Mutations in a nanobody designed against a SnoaL-like protein

The target is a SnoaL-like protein from Actinomycetes.

Target sequence: MAVADLLEPADAVSLSAGGGRTRDTRLTPSAPGNPTPMVSIHELYRRWLDELWHGNRDVAADLVTEDFVGHWPDRDVTGPADLAAVVRETHAMFTDLSFALEVGPVVEGDLVAARWTGRGRTAQGPMRFVGHDILRVRDGRFAEYWVATRTDS

Starting nanobody, numbered sequentially along the chain: QVQLVESGGGLVQAGGSLRLSCAASESLRGFKIFGWFRQAPGPEREFVATIFLWFNLIYYRNSVKGRFTISRDNAKNTVYLQMNNMKPEDTAVYYCAASKEAKPLDEEDFKYWGQGTQVTVSS

Computed backbone of the complex, before any changes:
């Protein structure tokens, strides 16, 4: 089970201190066309967990790059469409599926790490599980994802 | 034609261990979920354990938690059930089951079944 998600270019200057910094920079990159607002990596991860993985699959293309690769325990998932499909299948296997952040997110450079708990109901009864996410940010979106999951005893 | 073949059953004394194997005739990657079920004389077949292969998430019947462990070996196309600290109430025919569909899994939702292997726990 993978929970994870989120978006905008990391501004390494705004995020470089780790730990005790709380600055969230909403900066417009210079470029032709529409400016892209800067979103903190913390807000990117919030949307990953709270929006994508709570069933809002439409945000997948906003949160991950076109060449996104997710490393699930059994196989890889590529691109926003395949990520959205994994979310759909996960929600099809459980009712009342929900996830809660337990630790983090911790941000260092272009990496995000977090620990979450999950719960849902199978046909056989309630199930609880835990997961650890690691995500790499590129161009304001998640480009690579590693997840480890375990059923919580 | 998908085939699941259980092996590893037999007689064990209470407190002992057995490992069941479920060998699939095709790659485990073609499946979403494997489960183990068991049927004792009299009662209906009951759920034992499920593994979601993509996510390595595992659900156990409460009475076997901490004693049984489901696992897999993708290279051998095999799912296992390690049964430790066995009790006489674990005596049953054990069945491996699999699904290629992602949905809530009742017994009826598994389309592929093995023929079963007898496990007997003596006191």
């Amino acid at each position: 089970m993978a929970v994870a998600d989120l978006l905008e270019p990391a501004d390494a200057v705004s995020l470089s201190a780790g730990g005790g910094r709380t600055r969230d920079t909403r900066l417009t990159p210079s470029a032709p066309g529409n400016p892209t607002p800067m979103v903190s990596i913390h807000e990117l991860y919030r949307r990953w967990l709270d929006e994508l993985w709570h069933g809002n699959r439409d945000v997948a293309a906003d949160l991950v790059t076109e060449d996104f690769v997710g490393h699930w325990p059994d196989r890889d998932v590529t691109g926003p469409a395949d990520l959205a499909a994994v979310v759909r299948e996960t929600h099809a296997m459980f009712t009342d599926l929900s996830f809660a952040l337990e630790v983090g997110p911790v941000v260092e450079g272009d990496l995000v790490a977090a620990r979450w708990t999950g719960r849902g109901r199978t046909a056989q009864g309630p199930m609880r599980f835990v997961g650890h996410d690691i995500l790499r940010v590129r161009d304001g979106r998640f480009a690579e994802y590693w997840v480890a999951t375990r059923t919580d005893s | 034609q998908v085939q699941l073949v259980e092996s590893g059953g037999g007689l064990v004394q209470a407190g002992g261990s057995l490992r069941l194997s479920c060998a699939a005739s095709e790659s485990l990657r073609g499946f979403k979920i494997f489960g183990w079920f068991r049927q004792a004389p009299g009662p209906e077949r009951e759920f034992v354990a499920t593994i979601f292969l993509w996510f390595n998430l595992i659900y156990y019947r409460n009475s076997v938690k901490g004693r049984f462990t489901i696992s897999r070996d993708n290279a051998k196309n095999t799912v296992y059930l390690q049964m430790n600290n066995m009790k006489p109430e674990d005596t049953a025919v054990y069945y491996c089951a699999a699904s290629k569909e992602a949905k809530p899994l009742d017994e009826e939702d598994f389309k592929y079944w093995g023929q079963g292997t007898q496990v007997t726990v003596s006191s």

All structures and binding outcomes here are predictions drawn from modelled interfaces, and none is measured.

The first trial puts valine in place of the nanobody's Ala102, a CDR3 residue resting against target Glu89 and Met93. Predicted binding is reduced, so the starting design is retained. Valine keeps both contacts, reaches target Ala92 and forms a backbone hydrogen bond with Met93, while nanobody Leu57 loses target Arg150. A branched side chain here may shift the fit elsewhere.

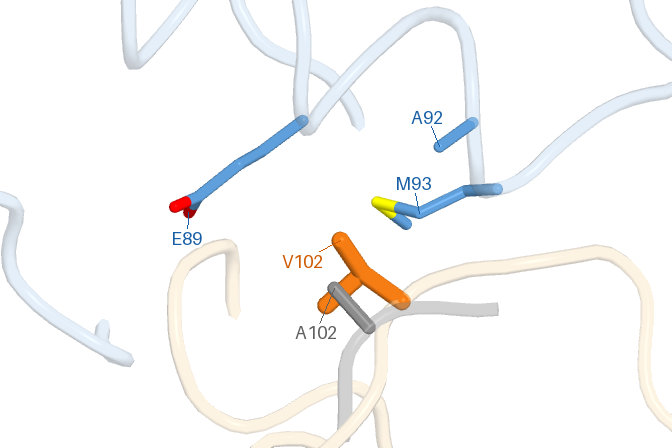
Valine (orange) in place of Ala102 (gray), with target Glu89, Ala92 and Met93 in blue. Dashes in these pictures mark polar contacts in a single prediction; the text counts only contacts that most of the models share.

The second trial combines aspartate in place of Ile33 (CDR1), which lies against target Met93, with methionine in place of Trp54 (CDR2), which contacts target Arg75 and Val86. The modelled interaction gets stronger, and this becomes the best design so far. Asp33 only grazes Met93. Met54 keeps the old contacts and adds target Trp72 and a backbone hydrogen bond to target Asp74. Its flexible chain may fit better, although neither mutation is tested alone.

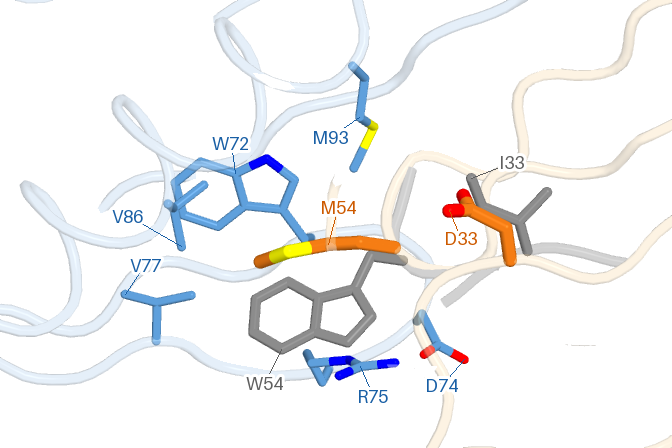
Methionine in place of Trp54 and aspartate in place of Ile33, near target Trp72, Asp74, Arg75, Val86 and Met93.

The third trial places isoleucine in place of Phe55 and arginine in place of Ala102. Phe55, in CDR2, sits against target Trp53, Trp72 and Thr90, its backbone hydrogen-bonded to target Thr149; Ala102 meets target Glu89 and Met93. The pair is strongly disfavored by the calculation and is dropped. No reliable pose emerges, so the lost ring and the bulky arginine are both possible causes.

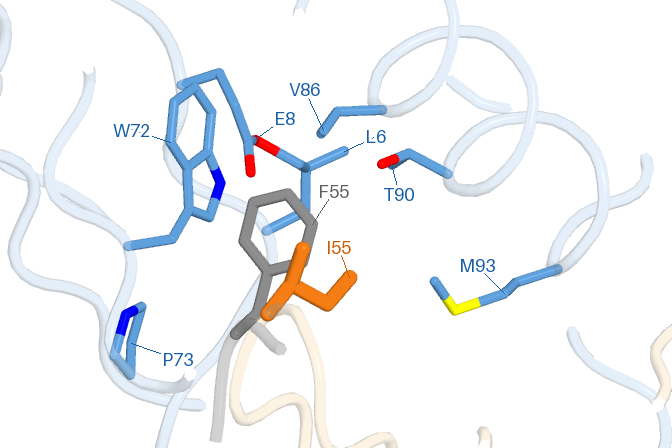
Isoleucine in place of Phe55, near target Trp72, Pro73, Val86 and Thr90.

The fourth trial tests threonine in place of Leu57, a CDR2 residue lying across target Met127, Phe129, Thr149 and Arg150. The variant is much less likely to bind, by the model, and is discarded. Its placement is uncertain, but a shorter, more polar side chain probably cannot cover this largely nonpolar patch.

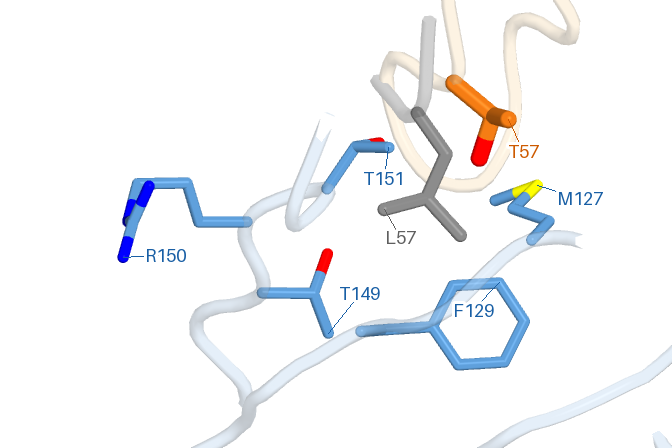
Threonine in place of Leu57, near target Met127, Phe129, Thr149 and Arg150.

The fifth trial has proline in place of Leu53, asparagine in place of Phe55 and glycine in place of Lys103. Leu53 brushes target Asp74 and Arg75, Lys103 brushes target Ala92 and Met93, and Phe55 contacts the target's Trp53 and Trp72. The predicted effect is strongly negative, and none is kept. Asn55 hydrogen-bonds to target Thr90 but gives up the aromatic packing, and nanobody Met54 loses its backbone bond. Proline and glycine may also disturb their loops.

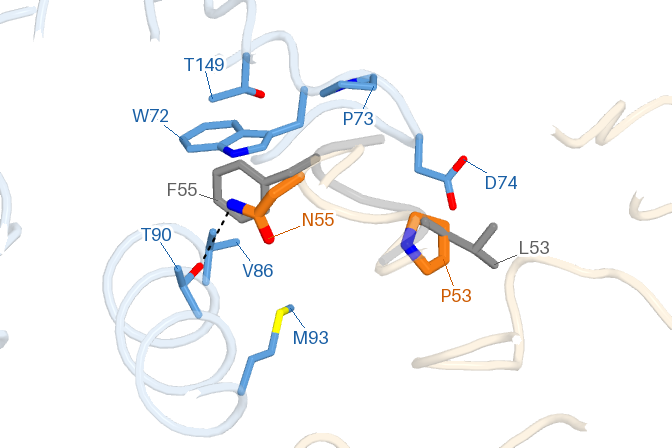
Asparagine in place of Phe55 and proline in place of Leu53, near target Trp72, Pro73, Asp74 and Thr90.

The sixth trial again uses asparagine in place of Phe55, with valine in place of Ile58 and tyrosine in place of Leu105. The old residues make backbone hydrogen bonds to target Thr149, Thr151 and Gln124, respectively. The modelled interaction gets weaker, and the set is rejected. Those bonds survive, but the ring's packing disappears, as do the hydrogen bonds from nanobody Met54 and Asn74 to target Asp74. Any of the mutations could contribute.

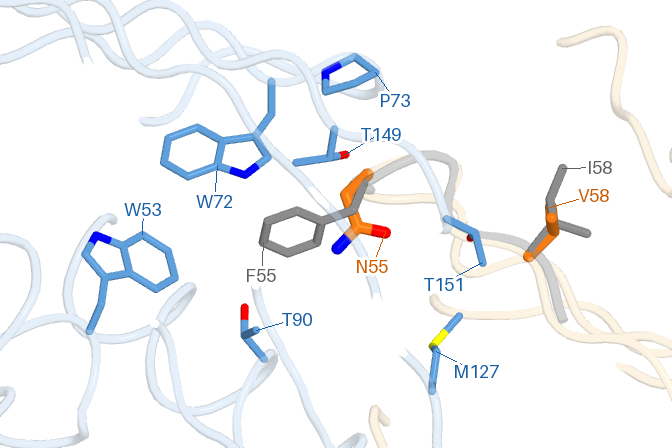
Asparagine in place of Phe55 and valine in place of Ile58, near target Trp53, Trp72, Thr149 and Thr151.

The seventh trial isolates tyrosine in place of Leu105, the CDR3 residue whose backbone bonds to target Gln124. Predicted binding is reduced, so leucine stays. Tyr105 lies against target Met93 without the Gln124 bond, and nanobody Ala102 loses Met93. The larger ring may unsettle the loop.

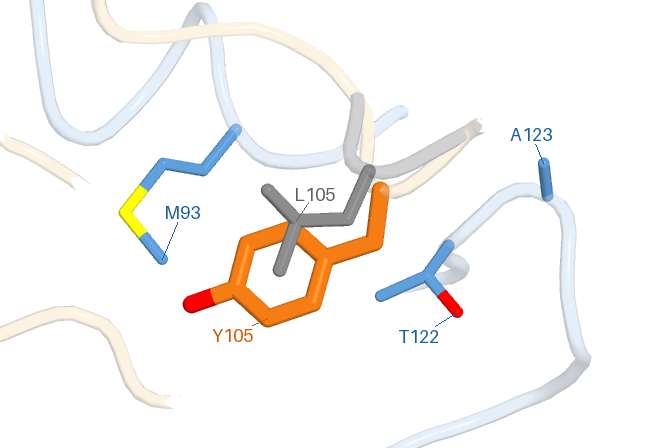
Tyrosine in place of Leu105, near target Met93, Thr122 and Ala123.

The eighth trial pairs asparagine in place of Phe55, the ring beside target Trp53 and Trp72, with phenylalanine in place of Tyr59. This CDR2 tyrosine contacts target Gln124, Gly125 and Met127 and hydrogen-bonds to the Gln124 backbone. The calculation disfavors the pair, which is set aside. Asn55 makes only faint contact, while Phe59, lacking the hydroxyl, loses the bond and shifts toward target Phe94 and Thr122. Either loss could matter.

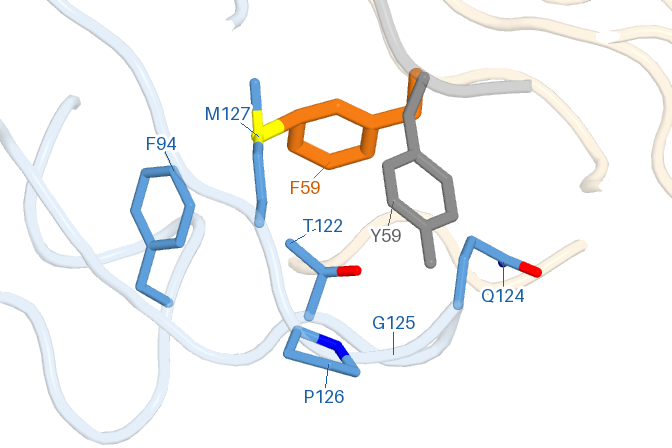
Phenylalanine in place of Tyr59, near target Phe94, Thr122, Gln124 and Met127.

The ninth trial introduces phenylalanine in place of Lys32, methionine in place of Asp33 and arginine in place of Leu57. Lys32, in CDR1, forms a salt bridge with target Glu89 near the like-charged Arg75; Asp33 grazes target Met93; Leu57 covers target Met127 and Phe129. The model finds binding far less likely, and all are dropped. No dependable pose is found. Removing the salt bridge and putting a positive charge near target Arg150 are both plausible causes.

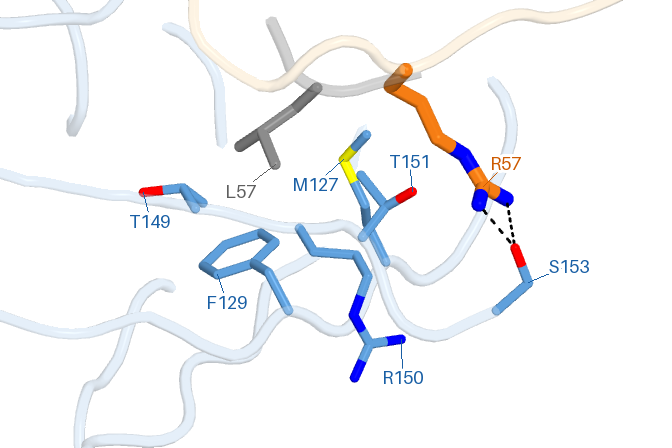
Arginine in place of Leu57, near target Met127, Phe129 and Arg150.

The tenth trial tests tryptophan in place of Phe55, which contacts target Trp53, Trp72 and Thr90. Predicted binding is improved, giving a new best design so far. Trp55 keeps these contacts and the backbone bond to target Thr149, adds packing with target Trp116 and Thr149, and hydrogen-bonds to Thr90. The indole probably fills this aromatic pocket more completely while supplying a polar NH.

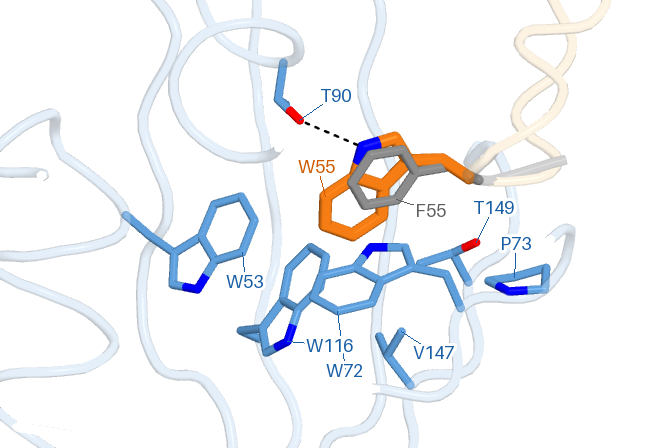
Tryptophan in place of Phe55, among target Trp53, Trp72, Thr90, Trp116 and Thr149.

The eleventh trial combines methionine in place of Phe52, threonine in place of Ile58 and glycine in place of Asp106. Phe52, in CDR2, meets target Met93, Phe94, Thr122 and Met127. The Ile58 backbone bonds to target Thr151, and Asp106, in CDR3, skims target Ala123 and Gln124. The predicted effect is positive, and all are carried forward. Met52 retains only Met93 and Phe94, while Thr58 and Gly106 keep their predecessors' contacts. Nanobody Tyr59 and Pro104 gain hydrogen bonds to the backbone of target Pro126 and Ala123, respectively. The smaller residues may together let the loops settle closer.

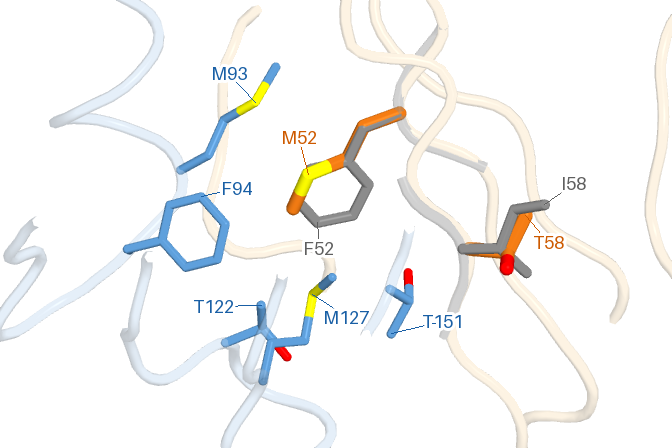
Methionine in place of Phe52 and threonine in place of Ile58, near target Met93, Phe94 and Thr151.

The twelfth trial brings valine in place of Met52, phenylalanine in place of Ala102 and alanine in place of Pro104. Met52 touches target Met93 and Phe94, Ala102 touches target Glu89 and Met93, and Pro104 bonds to the target's Ala123 backbone. The modelled interaction weakens, so the best design so far stands. Val52 no longer reaches Phe94, while the other contacts persist. That lost reach or extra bulk at 102 may be responsible.

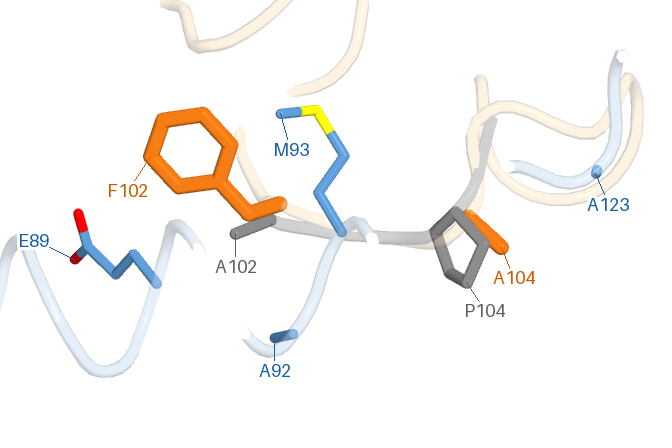
Alanine in place of Pro104 and phenylalanine in place of Ala102, near target Glu89, Met93 and Ala123.

The thirteenth trial uses phenylalanine in place of Lys32, isoleucine in place of Ala102 and methionine in place of Pro104. The old residues engage target Glu89, Met93 and Ala123. The combination is disfavored by the calculation and is not adopted. Ile102 keeps alanine's contacts, and Met104 spreads over target Met93, Phe94, Thr95 and Thr122, its backbone bond moving to target Ala92. However, the Glu89 salt bridge is gone, and nanobody Arg29 and Phe31 lose their backbone bonds to target Arg75. These CDR1 losses may outweigh the new packing.

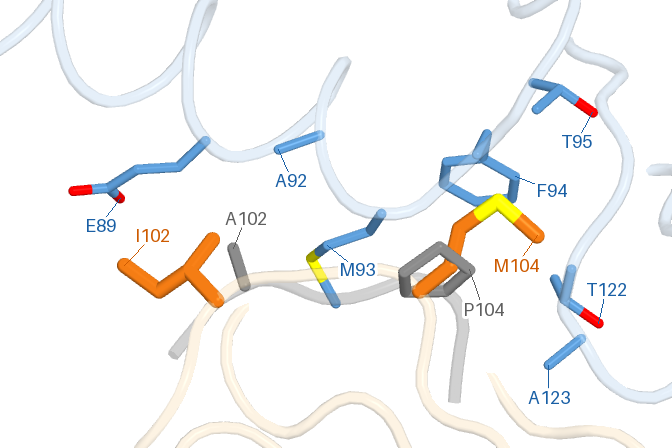
Methionine in place of Pro104 and isoleucine in place of Ala102, near target Glu89, Ala92, Met93 and Phe94.

The fourteenth trial has phenylalanine in place of Asp33, isoleucine in place of Met54 and isoleucine in place of Leu57. Asp33 grazes target Met93, Met54 contacts target Trp72, Arg75 and Val86, and Leu57 spans target Met127, Phe129, Thr149 and Arg150. Predicted binding is reduced, and the mutations are discarded. Phe33 rests on Met93 and Ile54 preserves methionine's contacts, but Ile57 retains only Phe129, and several hydrogen bonds elsewhere disappear. As with threonine, branching near the backbone may suit position 57 poorly.

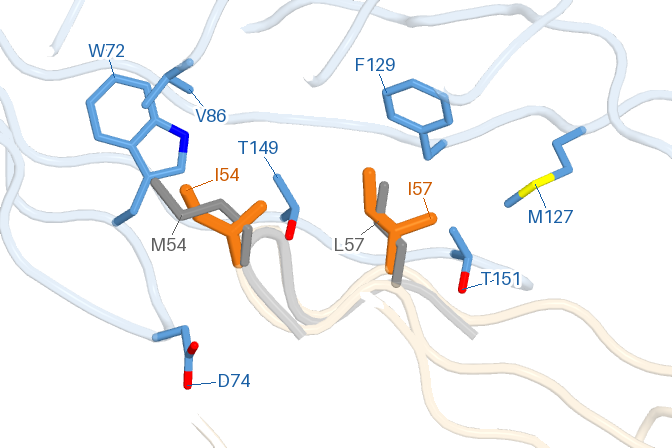
Isoleucine in place of both Met54 and Leu57, near target Trp72, Val86, Met127 and Phe129.

The fifteenth trial puts alanine in place of Leu28, a CDR1 residue brushing target Arg75, and aspartate back in place of Gly106, which skims target Ala123 and Gln124. The variant is less likely to bind, by the model, and is dropped. Asp106 remains peripheral, Ala28 makes no lasting contact, and nanobody Arg29 and Phe31 lose their bonds to Arg75. Leu28 may help shape CDR1, though its effect is not isolated.

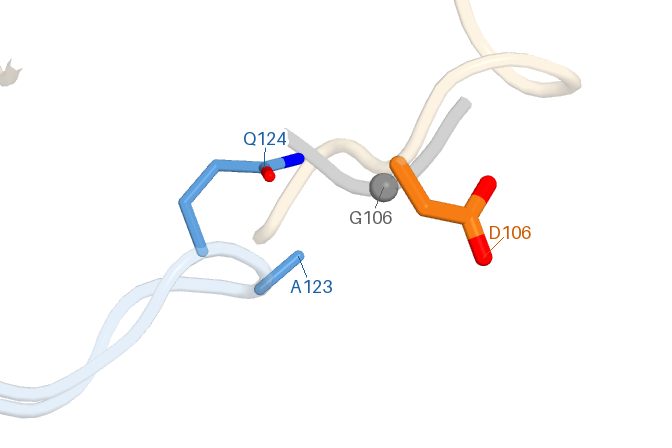
Aspartate in place of Gly106, near target Ala123 and Gln124.

The sixteenth trial tests glutamate in place of Asp33, which lies at the edge of target Met93. Predicted binding is essentially unchanged, and aspartate is retained. Glu33 only skims Met93 and target Gln124, so either acid seems tolerated. Nanobody Arg29 and Phe31 again lose their Arg75 bonds, suggesting that these alone do not explain the earlier declines.

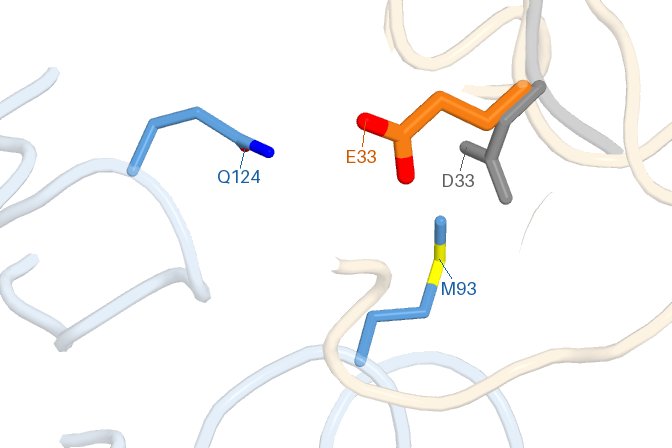
Glutamate in place of Asp33, near target Met93 and Gln124.

The best design overall comes from the eleventh trial and carries Asp33, Met52, Met54, Trp55, Thr58 and Gly106. Its predicted binding is greatly improved over the start, and its interface is modelled with confidence.

Final sequence: QVQLVESGGGLVQAGGSLRLSCAASESLRGFKDFGWFRQAPGPEREFVATIMLMWNLTYYRNSVKGRFTISRDNAKNTVYLQMNNMKPEDTAVYYCAASKEAKPLGEEDFKYWGQGTQVTVSS

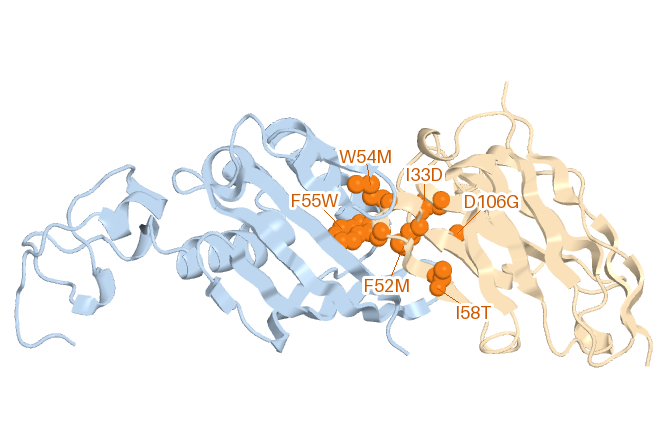
The final complex, with the target pale blue, the nanobody pale orange and the side chains that differ from the start as orange spheres.

The predictions favor an interface centered on the nanobody's CDR2. The clearest preferences are tryptophan at 55, in the pocket of target Trp53, Trp72, Thr90 and Trp116, and leucine at 57, across target Met127 and Phe129. Evidence from combined mutations supports flexible methionines at 52 and 54, a tyrosine hydroxyl at 59 for the target backbone near Gln124, and a positive charge at 32 facing target Glu89. In CDR3, the model prefers a small alanine at 102 and leucine over tyrosine at 105. It disfavors variants with nonaromatic residues at 55, with threonine, isoleucine or arginine at 57, or with more bulk at 102. Extra contact with target Met93 is not in itself enough to improve predicted binding.